Student: The target is head decoration protein from Enterobacterales: MAHIEEFVHHQPLGGSDDANTAIGAAEIAADTPALTPLMLDATKGLLMPWDGANAGTAIGVLALNVTAGQASVTYYKSGTFRTSDLLWPAGLSAEQKQNAFVGSAVSVN

The starting binder is an antibody Fv: VH: QVQLVQSGAEVKKPGASVKVSCKAFGYTFTSSSIHWVRQAPGQGLEWVGWIRPYNGDTNYAQKFQGRVTMTRDTSISTAYMELSRLRSDDTAVYYCARELNMIPRIGIWGQGTMVTVSS VL: DIQMTQSPSSVSASVGDRVTIACRASESISRQFNWYQQRPGKAPQLLIYAADFLESGVPSRFSGSGSGTDFTLTINSLQPEDFATYYCQQLYDTPLTFGGGTKLEIK

A model of the two together, with the target as the first chain:
Amino acid sequence: MAHIEEFVHHQPLGGSDDANTAIGAAEIAADTPALTPLMLDATKGLLMPWDGANAGTAIGVLALNVTAGQASVTYYKSGTFRTSDLLWPAGLSAEQKQNAFVGSAVSVN
Amino acid sequence: QVQLVQSGAEVKKPGASVKVSCKAFGYTFTSSSIHWVRQAPGQGLEWVGWIRPYNGDTNYAQKFQGRVTMTRDTSISTAYMELSRLRSDDTAVYYCARELNMIPRIGIWGQGTMVTVSS
Amino acid sequence: DIQMTQSPSSVSASVGDRVTIACRASESISRQFNWYQQRPGKAPQLLIYAADFLESGVPSRFSGSGSGTDFTLTINSLQPEDFATYYCQQLYDTPLTFGGGTKLEIK
Repeated sequence: MAHIEEFVHHQPLGGSDDANTAIGAAEIAADTPALTPLMLDATKGLLMPWDGANAGTAIGVLALNVTAGQASVTYYKSGTFRTSDLLWPAGLSAEQKQNAFVGSAVSVN
Repeated sequence: QVQLVQSGAEVKKPGASVKVSCKAFGYTFTSSSIHWVRQAPGQGLEWVGWIRPYNGDTNYAQKFQGRVTMTRDTSISTAYMELSRLRSDDTAVYYCARELNMIPRIGIWGQGTMVTVSS
Repeated sequence: DIQMTQSPSSVSASVGDRVTIACRASESISRQFNWYQQRPGKAPQLLIYAADFLESGVPSRFSGSGSGTDFTLTINSLQPEDFATYYCQQLYDTPLTFGGGTKLEIK
């Protein structure tokens, strides 16, 4: 029997891939919980919480809680996450969540 | 400084429609979803739906499908909720509220608009 | 639709008491969960987001806890201005349902 229990116990990870982390420059306006999807601001190129507005524009997942005004953040740049473990913008459909990360190294299941 | 200002109270007869406005001040209107929530006198809060002002996308609670229409005018930073075929049990205060910074937090609320439906 | 069951529906307590209000979701909503305070005649105000993050300007006597289906709001050392109705809300899936409310009254 393969290591099925490890997937169940790893909480935010929904698949067999190990997540890779990076540190990035960010603009965080409020205290933000770990497991928040992230995007890049189109003008400044800074990481910020994903706005939920445009499919395929989420590019990472916040790895640690961050305080408002923190200039850099640690985030997962890759990996597979369970949809139910992420902290999504309010009011998204299942399809919007499924397609949030299309085109990035992050996927959800 | 950031605020949502709603249109004034309305009195309607059953079968009519009402359109409530919600003007945003102090932030970039297209950057946040606007939720609509109602509260009948002496009762709890009921989510009606939301609109994304960026592109006009909406989501309505099933209870209101076919009777509610949410729109916006980005040139004047205003969201609207129209409820048709009004019934007496639509009597409520209707709130608009801003989802802050695309984190799941609904932190800025309008003052509310009383809509009374009576025969 | 995800149902949010809030208990108790009302509670009487004294200034200085510790008060705990519960909310249960009919299915797992992770931490996509908020608490609101509504004073009579006023719009609701956000207290807690993401289950346990305190909104800016909210006194530290308020705290939230929980994940999945069971959530609590705790008020340590109740103050006179805390008389209000408290609502929970899930933000996991539409419709974004509220609990039925808990009215907090002073003895």

Where do they meet?

Tutor: Mostly at target loops around Pro33, Asp51 and Leu87 to Gly91. Every structure and binding effect here is computed, not measured. Numbering is sequential along each chain; binder residues are labelled heavy or light, and all others are the target's.

Student: What does heavy p.Arg105Gly + light p.Arg31Ser do to affinity?

Tutor: It lowers predicted affinity, so the start remains our baseline. Heavy Arg105 grazes Ala30, and light Arg31 grazes Pro33 and Leu87. The shorter replacements keep only the brush with Leu87, so reach or positive charge may matter.

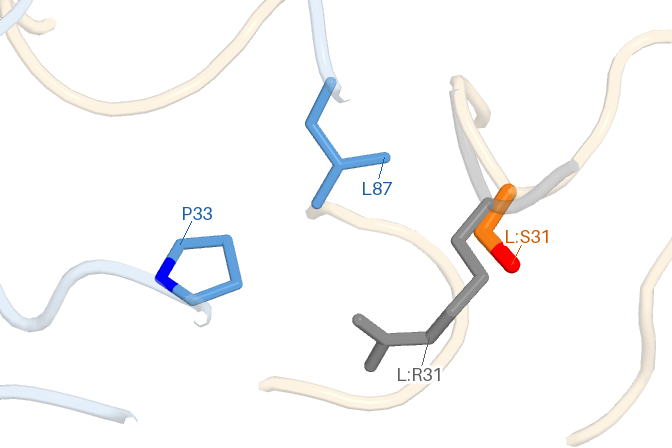
Light p.Arg31Ser near Pro33 and Leu87, with the old side chain gray, the new orange and target residues blue. Each close-up shows one of several predicted models, with close polar atoms joined by dashes; the text goes by what most predictions agree on, which may be fewer bonds.

Student: Say we introduce heavy p.Arg52Thr + light p.Ser30Thr + light p.Phe53Asn. Gain, loss or no real change?

Tutor: A large predicted loss. In the baseline, heavy Arg52 and light Ser30 hydrogen-bond to the backbones of Gly52 and Ser84, while light Phe53 covers Asp31, Thr32, Pro33 and Asn65. Losing that ring could be costly, but this candidate cannot be placed reliably.

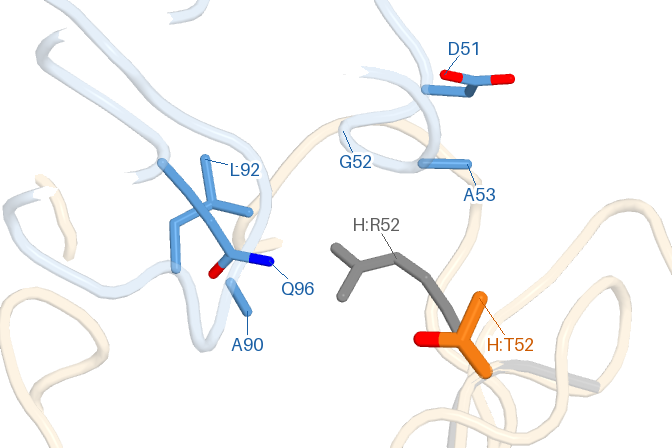
Heavy p.Arg52Thr overlaid on the baseline pose, near Asp51, Gly52 and Ala53.

Student: Does heavy p.His35Trp + heavy p.Met102Lys impair binding?

Tutor: No, predicted binding is left intact, and the baseline stays. Either residue at heavy 35 skims Ala90. Heavy Lys102 adds Pro49 and Trp50 to methionine's Asp51 contact, perhaps offsetting contacts lost elsewhere with Ala53 and Ala90.

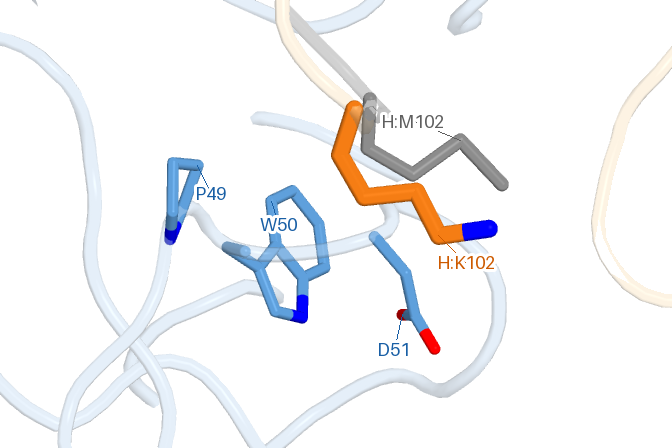
Heavy p.Met102Lys beside Pro49, Trp50 and Asp51.

Student: What does heavy p.Tyr54Ala + light p.Phe53Leu do to affinity?

Tutor: Computed affinity falls. Heavy 54 loses a faint contact with Asn54, and light Leu53 retains only Pro33 from the patch phenylalanine covers. A broad ring probably suits that surface better, though neither mutation is isolated.

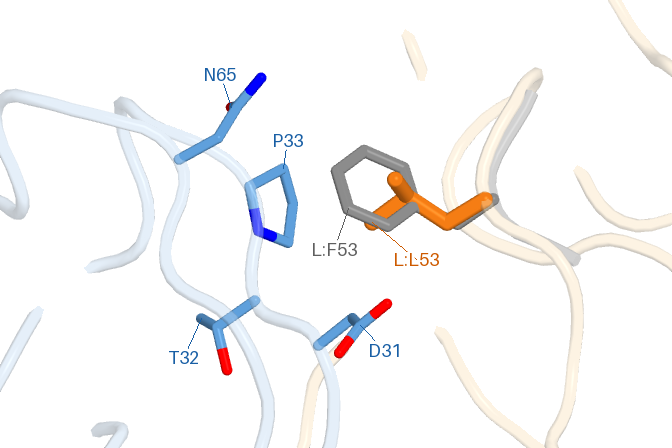
Light p.Phe53Leu against Asp31, Thr32, Pro33 and Asn65.

Student: Suppose we make light p.Gln32Asn. Gain, loss or neither?

Tutor: A predicted gain, and this becomes the baseline. The shorter amide in CDR-L1 gives up packing on Trp88 but keeps the hydrogen bond to its backbone and the contact with Leu87. It may let the binder settle closer: heavy Pro104 now meets Leu87, heavy Tyr54 meets Ala53, and light Ser30 bonds to Asp85's backbone.

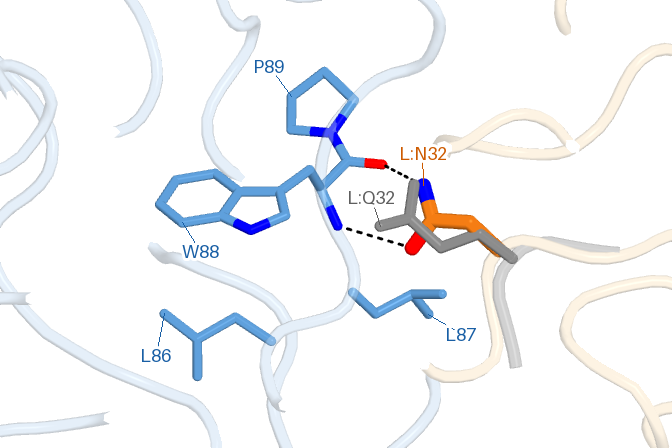
Light p.Gln32Asn beside Leu87 and Trp88.

Student: Does heavy p.Pro104Glu impair binding?

Tutor: Yes, severely in the prediction. Both residues lie against Leu87, so the contacts explain little. Putting a charge beside that hydrophobic side chain may be expensive.

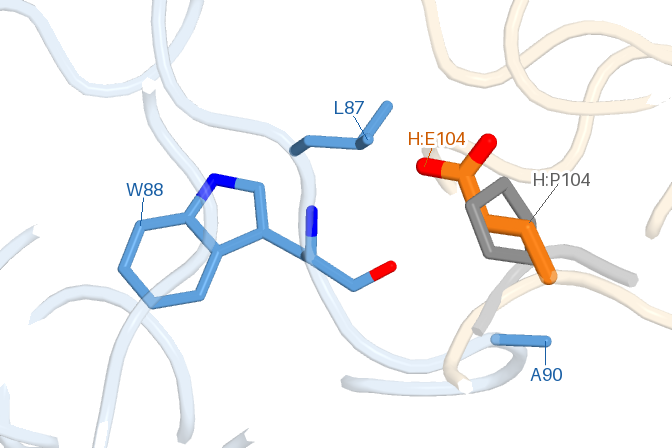
Heavy p.Pro104Glu near Leu87, Trp88 and Ala90.

Student: How does light p.Asp93Arg + light p.Leu96Ile affect affinity?

Tutor: Predicted affinity holds steady, and neither is kept. Light 93 shifts its glancing contacts from Leu92 and Lys97 to Gly91 and Leu92, while light 96 stops brushing Ala90 and Gly91. Such marginal contacts seem to contribute little.

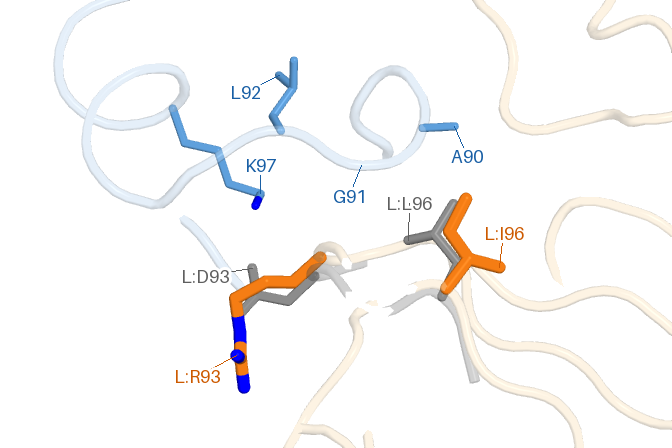
Light p.Asp93Arg + light p.Leu96Ile near Ala90, Gly91, Leu92 and Lys97.

Student: Say we build in heavy p.Tyr54Phe + light p.Leu96Ser. Gain, loss or no change?

Tutor: No real change is predicted, so the baseline stands. Heavy 54 lets go of Ala53, and light 96 of its faint contacts. Light Asn32 gains packing on Trp88, possibly compensating for these and other losses at Asp31, Pro33 and Asp85.

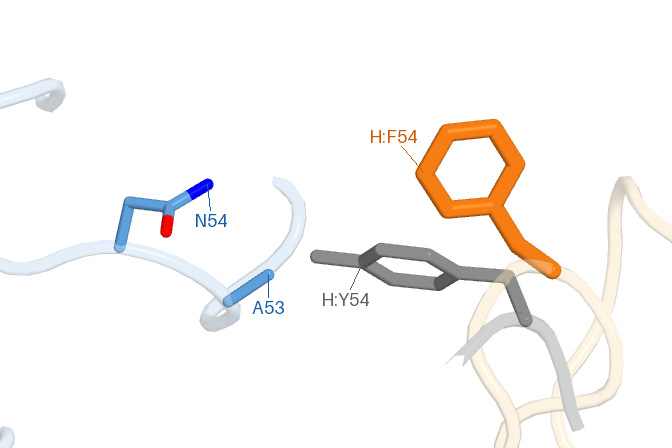
Heavy p.Tyr54Phe beside Ala53 and Asn54.

Student: Does heavy p.Glu99Arg + light p.Arg31Tyr + light p.Ala50Ser impair binding?

Tutor: Yes, modelled binding is far weaker. In the baseline, heavy Glu99 grazes Ala90, light Arg31 bonds to Ala34's backbone, and light Ala50 nestles against Pro33 and Leu87. Charge reversal or polarity in that greasy niche could hurt, but no dependable pose shows which.

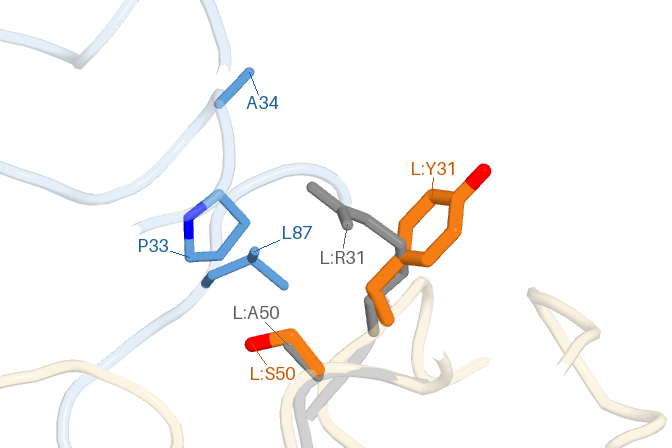
Light p.Ala50Ser + light p.Arg31Tyr near Pro33, Ala34 and Leu87.

Student: What does heavy p.Pro104Val + light p.Asn32Tyr + light p.Phe53Tyr do to affinity?

Tutor: It sharply lowers predicted affinity, and the new contacts are uncertain. Heavy Pro104 and light Asn32 both sit against Leu87 in the baseline, so extra bulk may crowd it. Light 53 also brings a hydroxyl to the Pro33 patch.

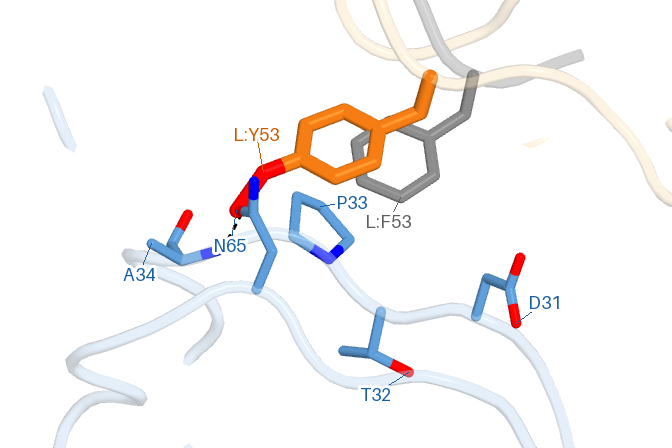
Light p.Phe53Tyr near Asp31, Thr32, Pro33 and Asn65.

Student: Take heavy p.Arg52Glu + light p.Ser30Asn. Gain, loss or neither?

Tutor: A predicted loss. Heavy 52 loses its loose contact with Asp51 to Ala53, perhaps because Asp51 repels glutamate. Light 30 keeps its Leu86 backbone bond but trades Asp85 for Ser84, and packing on Leu87 and Pro33 thins elsewhere.

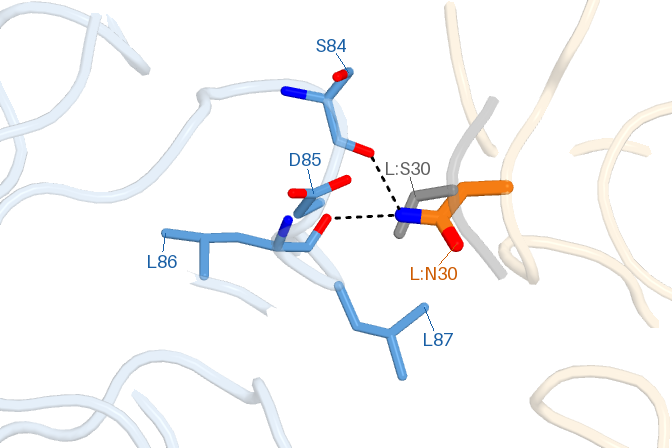
Light p.Ser30Asn beside Ser84, Asp85 and Leu86.

Student: Does heavy p.Arg52Lys + heavy p.Leu100Thr impair binding?

Tutor: No, it improves predicted binding, and both enter the baseline. Heavy Lys52 skims Asp51 and Gly52 much as arginine does, and heavy 100 has no stable target contact either way. Heavy Pro104 gains Ala90, which might reflect CDR-H3 resettling, but the contacts leave the cause open.

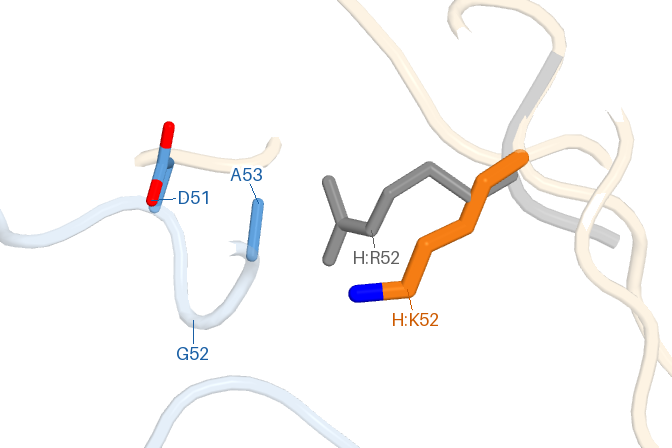
Heavy p.Arg52Lys near Asp51, Gly52 and Ala53.

Student: How does heavy p.Glu99Lys + heavy p.Arg105Lys + light p.Tyr92Phe affect affinity?

Tutor: Computed affinity drops steeply, with no trustworthy pose. The baseline has heavy Glu99 bonded to Ala90's backbone, heavy Arg105 grazing Ala30, and light Tyr92 against Trp88 and Lys97. Lysine cannot accept a hydrogen bond as glutamate does, making heavy 99 a plausible but unproven cause.

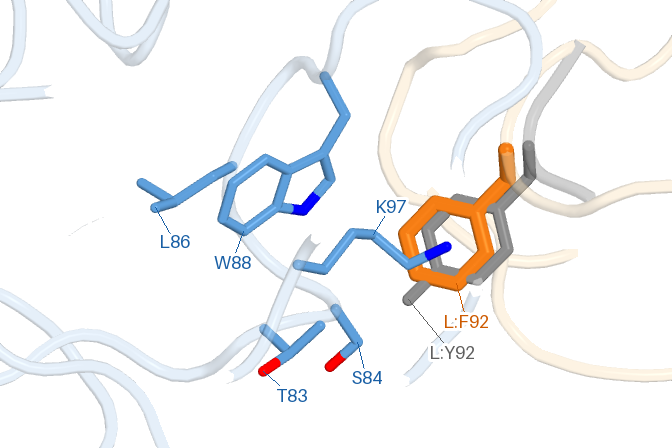
Light p.Tyr92Phe near Ser84, Trp88 and Lys97.

Student: Say we introduce heavy p.Lys52Arg + light p.Asn32Gly. Gain, loss or no change?

Tutor: A modelled loss. Heavy Arg52 gains packing on Ala53, but light Gly32 lacks the amide that bonds to Trp88 and merely brushes Leu87. Light Leu91 also loses a backbone bond to Gly91. Glycine seems the likelier cause.

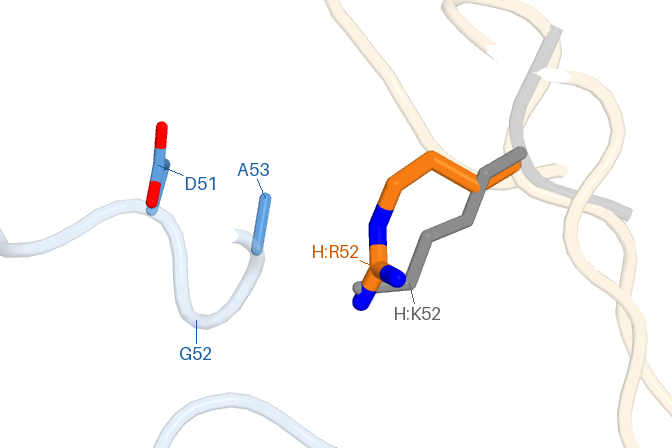
Heavy p.Lys52Arg beside Asp51, Gly52 and Ala53.

Student: Does heavy p.Pro104Gln impair binding?

Tutor: Yes, predicted binding is greatly impaired. Glutamine rests on Trp88 and bonds to its backbone, but surrenders proline's packing on Leu87 and Ala90. Light Ala50 also loses Leu87, and light Ser30 its Leu86 bond. The new contacts apparently cannot repay that.

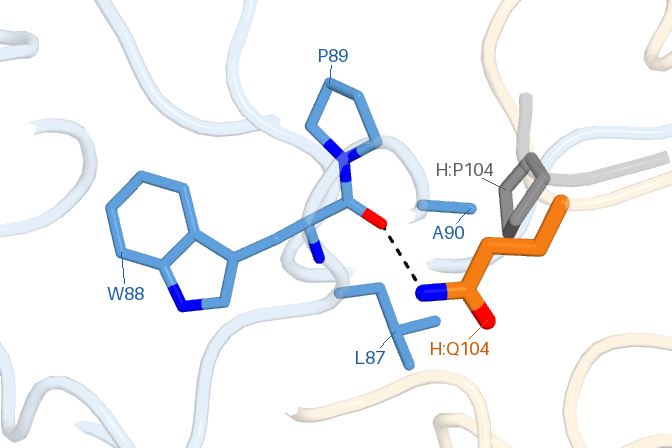
Heavy p.Pro104Gln beside Leu87, Trp88, Pro89 and Ala90.

Student: What does heavy p.Met102Gly + heavy p.Pro104Gln + light p.Tyr92Leu do to affinity?

Tutor: It lowers predicted affinity. Heavy Gln104 again bonds to Trp88, while light 92 moves its packing from Trp88 and Lys97 to Ser84. Heavy Gly102 replaces methionine's hold on Pro49 with only faint contacts, which may leave a gap.

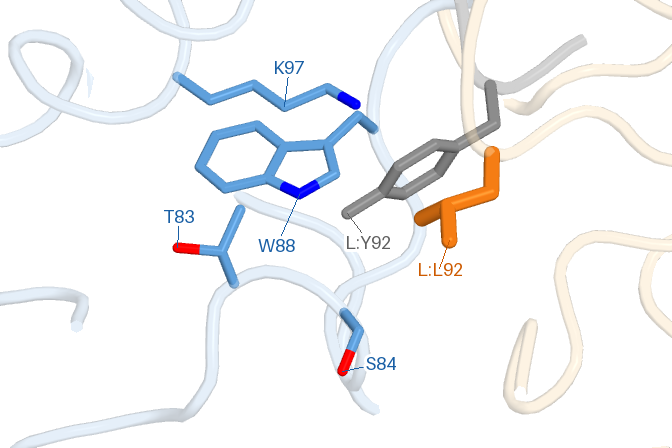
Light p.Tyr92Leu near Ser84, Trp88 and Lys97.

Student: Suppose we make light p.Tyr92Leu alone. Gain, loss or neither?

Tutor: A large predicted loss. Tyrosine lies against Trp88 and Lys97 and bonds to the latter through its own backbone; leucine only grazes Lys97. Light Ser30 and light Asn32 also lose their bonds to Leu86 and Trp88, suggesting the ring supports its neighbours here.

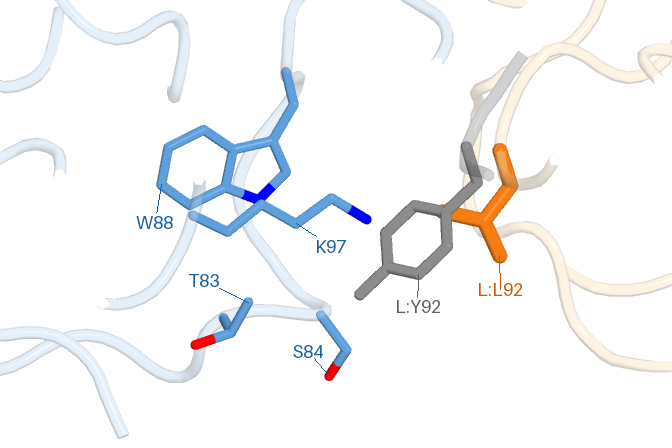
Light p.Tyr92Leu beside Thr83, Ser84, Trp88 and Lys97.

Student: Does heavy p.Lys52Arg + heavy p.Pro104Gln + light p.Tyr92Leu impair binding?

Tutor: No, predicted binding improves, making this the baseline. Where lysine only skims, heavy Arg52 bonds to Asp51's backbone and presses against Gly52 and Ala53. Heavy Gln104 leaves Leu87 and Ala90 to bond to Trp88, as light Asn32 releases it. Light Leu92 shifts onto Ser84, keeping the backbone bond to Lys97. Those two mutations are each very damaging alone in the predictions, so perhaps removing tyrosine helps glutamine fit beside Trp88. No candidate isolates that pair, though.

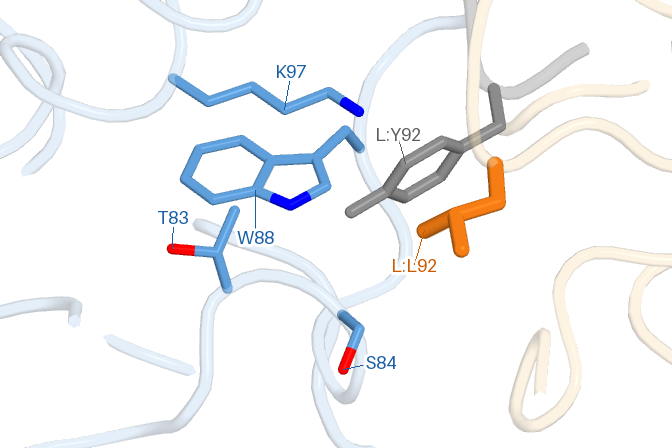
Light p.Tyr92Leu with Thr83, Ser84, Trp88 and Lys97.

Student: Which candidate is best overall?

Tutor: That one, predicted to bind far better than the start: VH: QVQLVQSGAEVKKPGASVKVSCKAFGYTFTSSSIHWVRQAPGQGLEWVGWIRPYNGDTNYAQKFQGRVTMTRDTSISTAYMELSRLRSDDTAVYYCARETNMIQRIGIWGQGTMVTVSS VL: DIQMTQSPSSVSASVGDRVTIACRASESISRNFNWYQQRPGKAPQLLIYAADFLESGVPSRFSGSGSGTDFTLTINSLQPEDFATYYCQQLLDTPLTFGGGTKLEIK

It carries heavy p.Leu100Thr + heavy p.Pro104Gln + light p.Gln32Asn + light p.Tyr92Leu, with heavy 52 back to arginine, and its interface is modelled confidently.

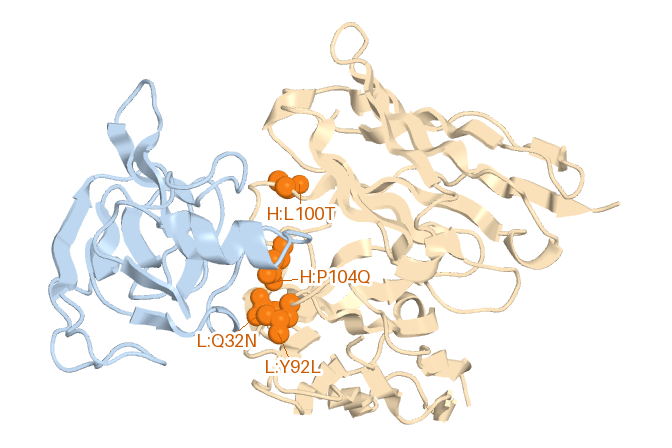
The final complex, target pale blue and binder pale orange, with side chains that differ from the start as orange spheres.

Student: So what does this target want from a binder?

Tutor: The predictions favor side chains that hydrogen-bond to its exposed backbone: heavy Arg52 at Asp51, heavy Glu99 and heavy Trp50 around Ala90, heavy Gln104 at Trp88, and the short amide of light Asn32, now at Ser84. Around them they favor nonpolar packing, with a ring at light 53 and a small light Ala50 over Pro33, plus a long side chain at heavy 102.

Heavy 104 and light 92 are best chosen together: proline with tyrosine, or glutamine with leucine alongside heavy Arg52 and heavy Met102. The predictions disfavor either swap alone, and glutamate at heavy 104. Less certainly, because these come with other mutations, they disfavor charge reversal at heavy 52 or heavy 99, and glycine or tyrosine at light 32.